A binder at this site on a bacterial DUF4258 domain-containing protein had to cover aromatic and aliphatic side chains on strands and an adjoining loop, while accommodating the acidic and basic residues around them. All structures and binding effects described here were computed, not measured.

Target sequence: MSETLETVKKLVAAGQVRISEHGYDEIAADGIYVRDILAGVGKATIVEDYPTFPKGRAVLVLQFDRDTQPIHVVWGIPKGLTSPAVVVTAYRPDPDRWDRTFTKRRGKDE

Starting minibinder, 67 residues: NIMKEFLKLSKEVRSKLSKEDLKELIEGMIEFAKDYYEEKGGNLSEKDIEALMDKLIIIMKIYLMFQ

Computed backbone of the complex, before any changes:
């Protein structure tokens, strides 16, 4: 269980979300829609947890868009704050770098 | 390309962050990399390096975004 992810889910449900200019640029480049990121977070599964990153805790999660296609999203919460949930980055996971479930990084033998 | 993205963000943080934030970022990235290296037992595969670079990229993005 990730406390960061549970907090993100609550913040998104309460509409306390921010998307940075960099987040918008990456979302557009990969054909990902903000609406799908917001709609998918409630069922997000943790991929990697970064509770001690500088300037803010973060979590990498697996989400699915409206077409059931996978999206990786990094959510963050600024250090010392309880809101907002920030979309740090979002991208389509590369099957050459991630396993078939998109939840584990591929090793040498995969 | 992960190296291309890393270098692009490195240029951006040098141009946009204050001296104080840039110093903190560099020190934090070095400490994170040292901890990661030790966690992997002092031996990083090509995939371990790739994962480390992903995480350092996220740290740089956080510094650009949480100002």
């Amino acid at each position: 269980m990730s406390e960061t992810l549970e907090t993100v889910k609550k913040l998104v449900a309460a509409g306390q979300v921010r998307i940075s200019e960099h987040g918008y640029d990456e979302i557009a480049a990969d054909g990902i829609y903000v609406r799908d990121i917001l709609a998918g977070v409630g069922k997000a599964t943790i991929v990697e947890d970064y509770p001690t990153f500088p300037k803010g805790r973060a979590v990498l999660v697996l989400q699915f868009d409206r077409d059931t296609q996978p999206i990786h999203v990094v959510w963050g919460i600024p250090k010392g704050l309880t809101s907002p949930a920030v979309v740090v980055t979002a991208y389509r996971p590369d099957p050459d770098r991630w396993d078939r479930t998109f939840t584990k990084r591929r090793g040498k033998d995969e | 390309n992960i190296m291309k993205e890393f270098l692009k963000l490195s240029k951006e943080v040098r141009s946009k962050l204050s001296k104080e934030d840039l110093k903190e970022l560099i020190e934090g990235m070095i400490e994170f990399a040292k901890d990661y290296y030790e966690e992997k037992g002092g031996n990083l595969s090509e995939k371990d390096i790739e994962a480390l670079m992903d995480k350092l990229i996220i740290i740089m993005k956080i510094y650009l975004m949480f100002q």

The binder's third helix made most of the initial contacts. Its I58, I59 and I62 lay against target F53, with salt bridges on either side, from binder D54 to target R97 and R105 and from binder K61 to target E26. Every edit was made to the binder, on the best design so far, called the template.

### Trial 1: I59M

I59M, in helix 3, raised predicted affinity and entered the template. Methionine packed against target F53 as isoleucine had, while binder K55 gained a salt bridge to target E48. The flexible, unbranched side chain may have let the helix settle better.

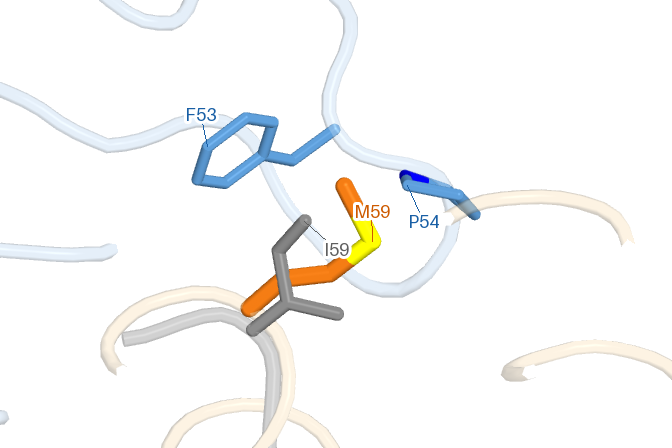
I59M beside target F53 and P54, with the old side chain gray, the new one orange and target residues blue. These views use one predicted model apiece and draw its polar contacts as dashes; the text counts only contacts that most of the models share.

### Trial 2: E12S/E50K/I58L

With E12S/E50K/I58L, the modelled interaction became much weaker. In the template, E12 had hydrogen-bonded to target H22, E50 had paired with target R97, and I58 had covered target Y50, F53 and V74. The variant could not be placed reliably, so repulsion between the new lysine and target R97 remained only a guess.

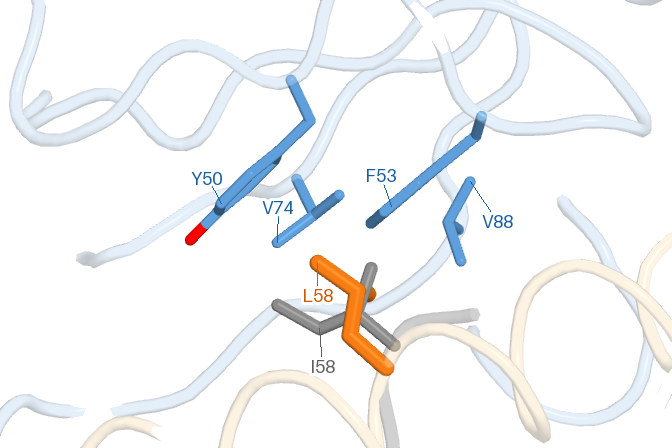
I58L with target Y50, F53, V74 and V88.

### Trial 3: E50Y/I58G/F66E

Predicted affinity fell sharply for E50Y/I58G/F66E. Tyrosine lost the salt bridge to target R97, and glycine gave up the packing of I58. Binder F66, just beyond helix 3, had nestled among target K55, G56, G76, I77, P78 and V86, whereas glutamate kept only P78. Losing so much nonpolar contact probably mattered, though no edit was isolated.

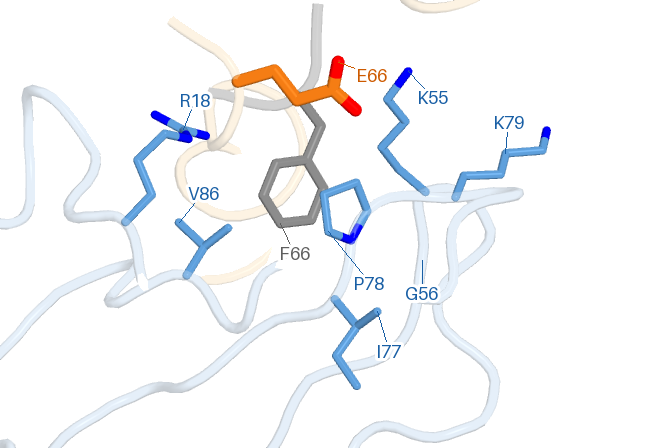
F66E among target K55, G56, I77, P78 and V86.

### Trial 4: F32M/Y36F/I57M

F32M/Y36F/I57M strengthened the modelled interaction, and all three edits were carried forward. From helix 2, M32 reached target Y50 as well as F53, where phenylalanine had reached only F53. Binder K55 gained a hydrogen bond to target Y50, and binder I62 reached target A58, although I58 left target F53. Binder positions 36 and 57 had no lasting target contact but may have helped through internal packing.

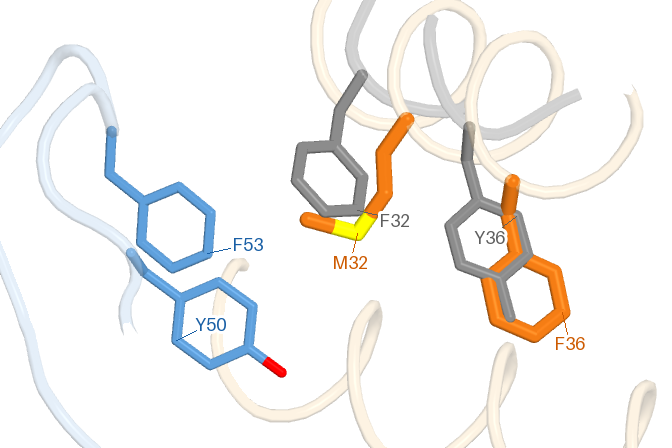
F32M and Y36F, shown with target Y50 and F53.

### Trial 5: Y63R

Y63R, late in helix 3, lowered predicted affinity. Tyrosine had rested on target P54 and K55, while arginine merely grazed target F53. The salt bridges from binder D21 to target K55 and binder D54 to target R97 also disappeared. A ring probably suited this proline and lysine surface better than another positive charge.

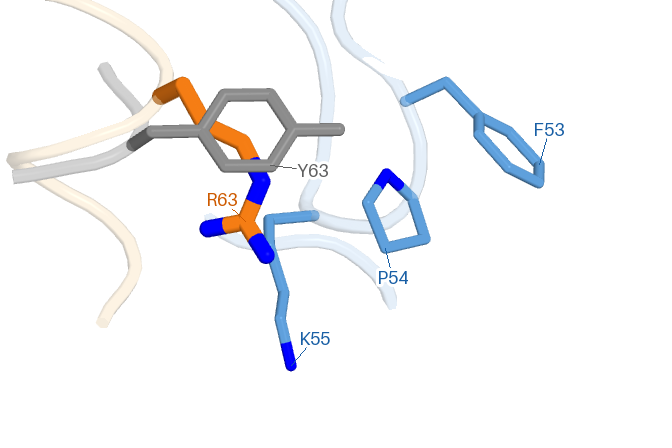
Y63R near target F53, P54 and K55.

### Trial 6: K61F

The modelled interaction was far weaker after K61F. In helix 3, the ring traded lysine's packing on target T89 for target H22 and V88, and hydrogen bonds to target D96 and Y50 were lost elsewhere. New packing did not compensate, perhaps because a position near acidic target E26 favored a cation.

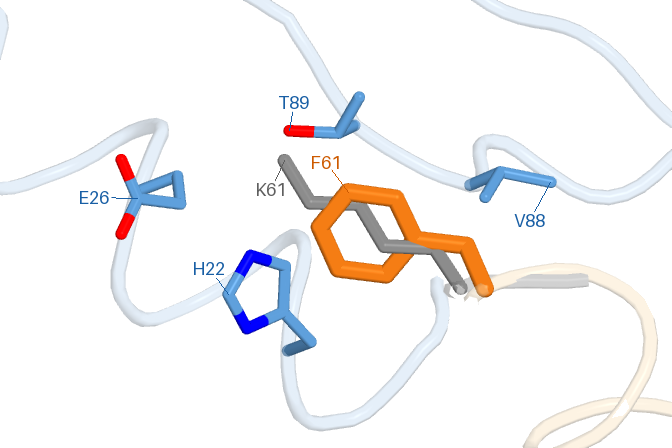
K61F amid target H22, E26, V88 and T89.

### Trial 7: D54Q

D54Q left predicted affinity about the same and was not adopted. Salt bridges from helix 3 to target R97 and R105 gave way to a hydrogen bond with R105. A neutral polar group apparently sufficed, possibly because ion pairs repay little more than the cost of shedding water.

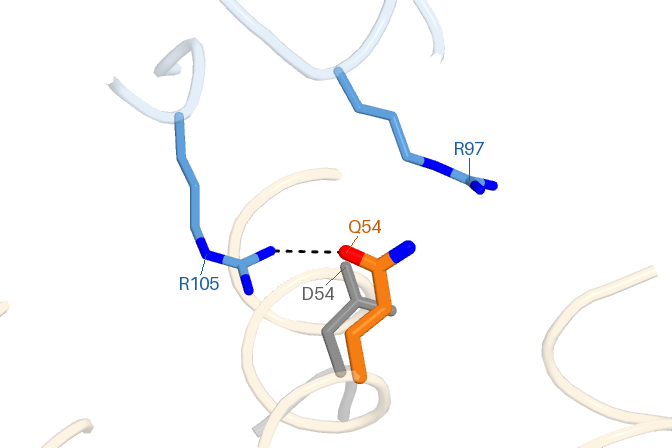
D54Q beside target R97 and R105.

### Trial 8: S45W

S45W made no appreciable difference to the modelled interaction, so serine stayed. Both residues packed against target K108 from the loop before helix 3, and the larger ring found no additional partner.

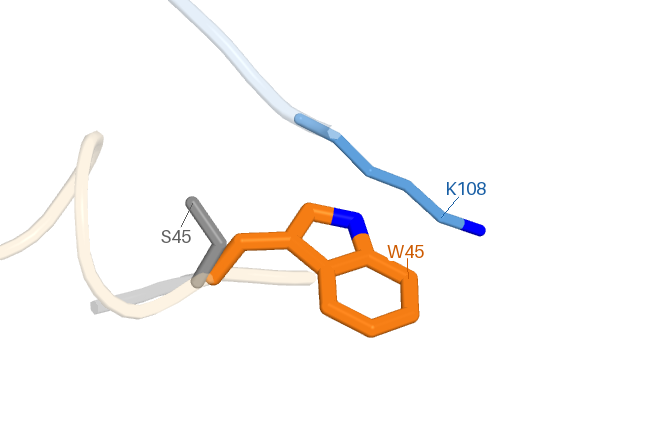
S45W next to target K108.

### Trial 9: D21E/E24K/L64N

Predicted affinity was much lower with D21E/E24K/L64N. In helix 2, E21 preserved the salt bridge to target K55, but K24 lost glutamate's packing on target P54. In helix 3, N64 only brushed target H22, where leucine had made no stable target contact. These small changes did not explain so large a loss.

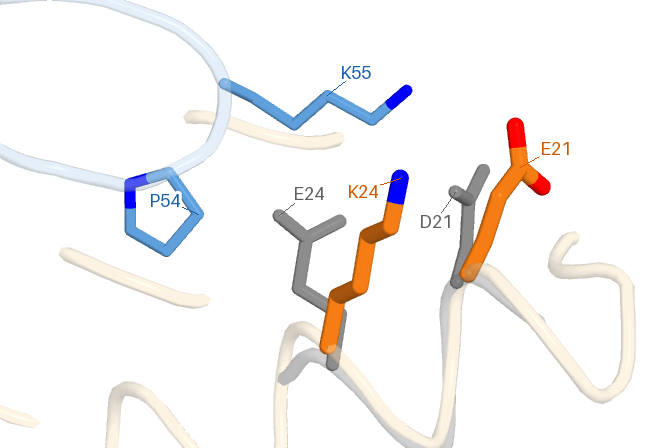
D21E and E24K near target P54 and K55.

### Trial 10: E12L/K61R

E12L/K61R gave higher predicted affinity and became the template. Lysine 61 had by then only packed on target T89, whereas arginine also contacted target V88 and formed a salt bridge with target E26. In helix 1, L12 gave up a faint contact with target H22. Arginine's combination of charge and reach seemed the likelier contributor, but it was not tested alone.

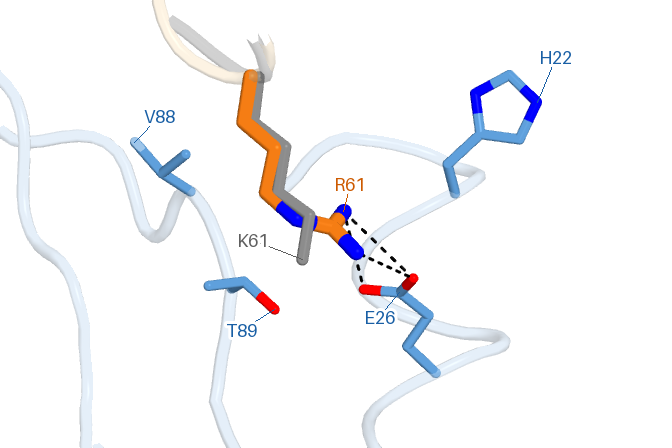
K61R with target H22, E26, V88 and T89.

### Trial 11: E24A

After E24A, the modelled interaction was essentially unchanged, and the template kept glutamate. Alanine no longer reached target P54, suggesting that this helix 2 contact contributed little.

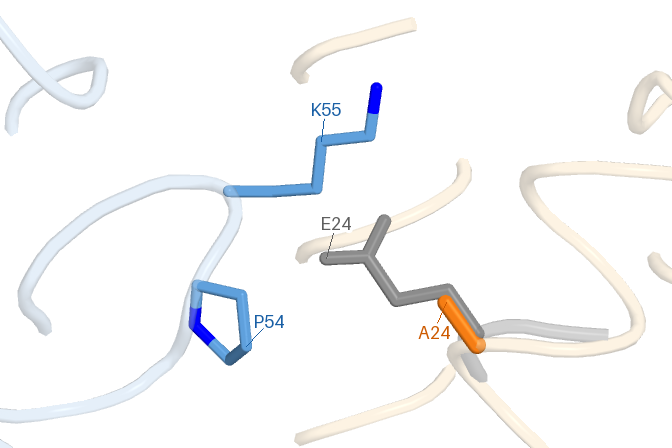
E24A beside target P54 and K55.

### Trial 12: I2T/K47L/K55R

I2T/K47L/K55R greatly weakened the modelled interaction. T2, in helix 1, retained little of isoleucine's contact with target R97. In helix 3, L47 added packing on target R106 but lost lysine's hydrogen bond to the target D96 backbone. Binder R55 still lay on target Y50, without the hydrogen bond to it or the salt bridge to target E48. The missing polar links may have shared the blame.

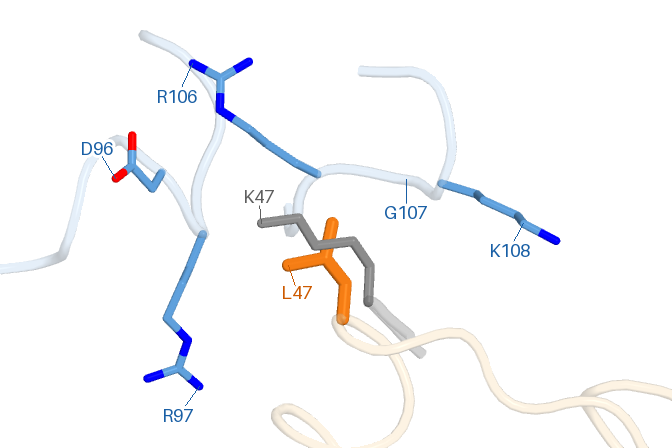
K47L near target D96, R106 and G107.

### Trial 13: E24F/K47N/R61K

Predicted affinity dropped with E24F/K47N/R61K. F24 lost contact with target P54, and N47 hydrogen-bonded to the backbone of target G107 instead of D96. Binder K61 kept the salt bridge to target E26 and hydrogen-bonded to T89, but lacked arginine's packing on target V88 and T89. That packing may have mattered, although the other edits clouded the comparison.

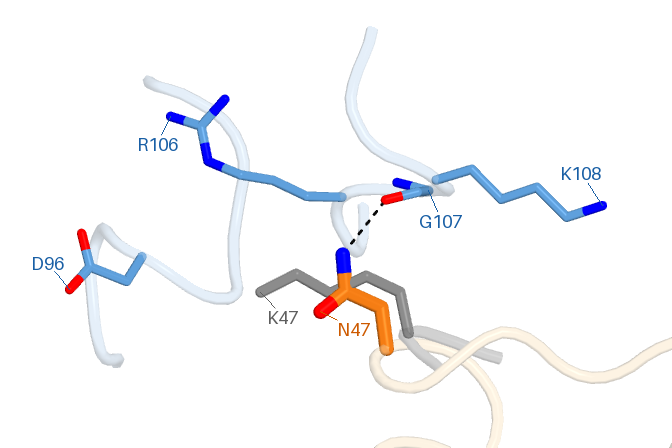
K47N alongside target D96, R106, G107 and K108.

### Trial 14: K55F/I62N

K55F/I62N, both in helix 3, made the modelled interaction much weaker. Binder F55 lay against target Y50 and F53 but could not reproduce lysine's polar bonds to target E48 and Y50. N62 hydrogen-bonded to the backbone of target K55 and G56 while losing isoleucine's contacts with target A58 and V88. Either exchange between polar and nonpolar chemistry could have been costly.

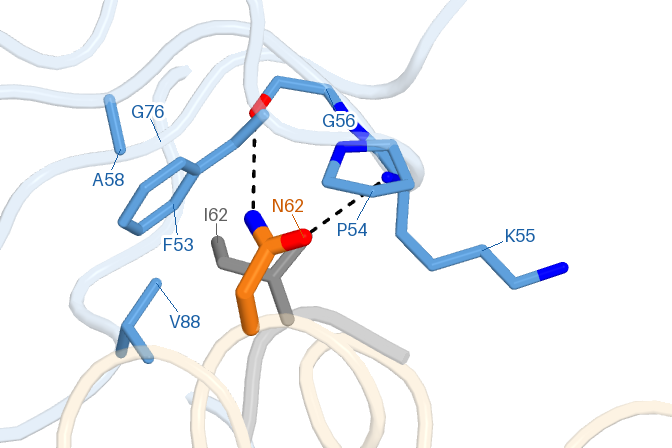
I62N among target F53, K55, G56, A58 and V88.

### Trial 15: E50R/F66E

For E50R/F66E, predicted affinity was lower. Binder E50 had only a marginal contact with target R97 by this stage, and arginine made no steady contact. E66 again retained only target P78 from phenylalanine's broad footprint, making the missing ring the more plausible cause.

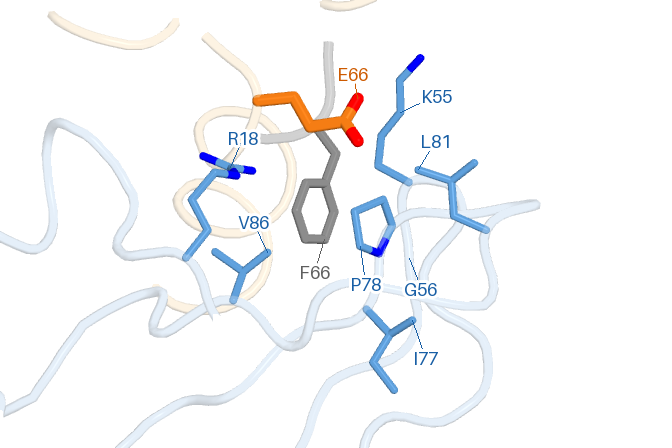
F66E with target K55, G56, I77, P78 and V86.

### Trial 16: I58V/Y63H

A large fall in predicted affinity followed I58V/Y63H. The shorter V58 touched target Y50 and F53 but no longer V74, and binder K55 lost its hydrogen bond to target Y50. H63 kept contact with target K55 and added P54. Reaching V74 may have been important, though these modest shifts only partly explained the result.

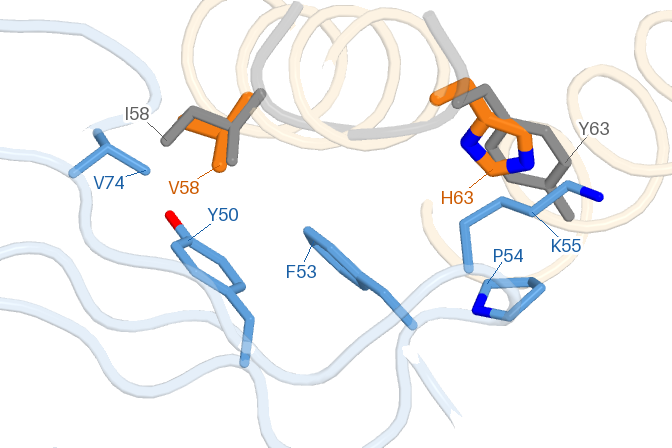
I58V and Y63H against target Y50, F53, P54, K55 and V74.

### Trial 17: E24L/R61I/I62M

The modelled interaction weakened sharply with E24L/R61I/I62M, and the binder shifted on the target. L24 lost target P54, while I61 kept target T89 but lost E26 and V88. M62 stayed on target F53, exchanging target K55, A58 and V88 for Y50 and V74. The missing charge and altered shape may together have unseated helix 3.

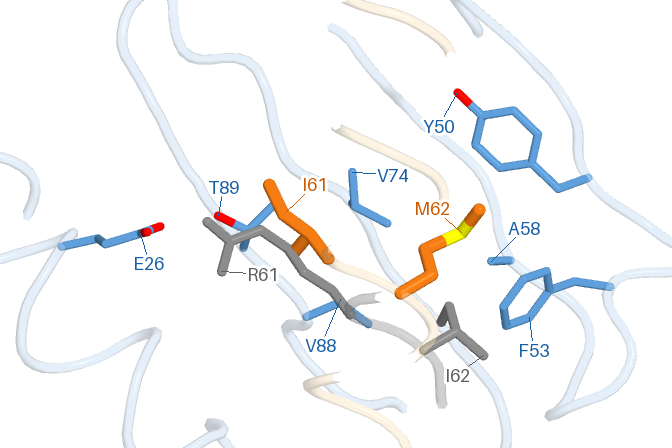
I62M and R61I with target E26, Y50, F53, V74, V88 and T89.

### The resulting design

The best design came from trial 10. It carried E12L/F32M/Y36F/I57M/I59M/K61R and had a confidently modelled interface, with far higher predicted affinity than the start.

Final sequence: NIMKEFLKLSKLVRSKLSKEDLKELIEGMIEMAKDFYEEKGGNLSEKDIEALMDKLMIMMRIYLMFQ

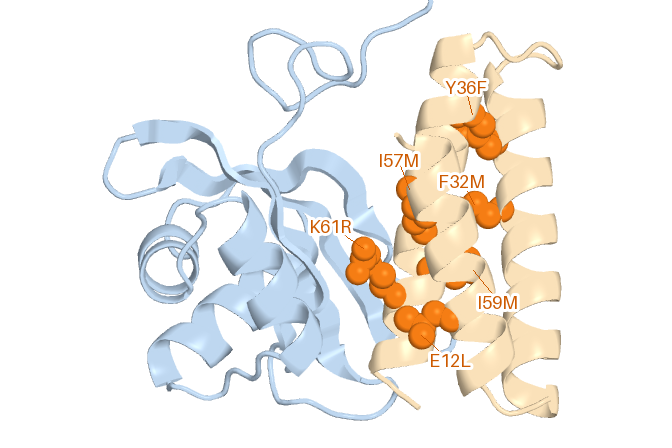
The final complex, with the target pale blue, the binder pale orange and side chains that differ from the start as orange spheres.

The predictions favored a nonpolar face centered on helix 3: isoleucine at 58 against target Y50 and V74, isoleucine at 62 against target F53, A58 and V88, and methionines at 32 and 59 around target F53. They also favored aromatic residues at binder 63 and 66, lysine at binder 55 for target E48 and Y50, and arginine at binder 61 for target E26, V88 and T89. Several of these preferences rested on combined edits.

Binder positions 24, 45 and 54 tolerated the single substitutions tried. The changes to avoid, according to the predictions, were a hydrophobic residue at 61, arginine at 63, and combinations that shrank 58, replaced the binder's K55 or I62, or put an acid at 66.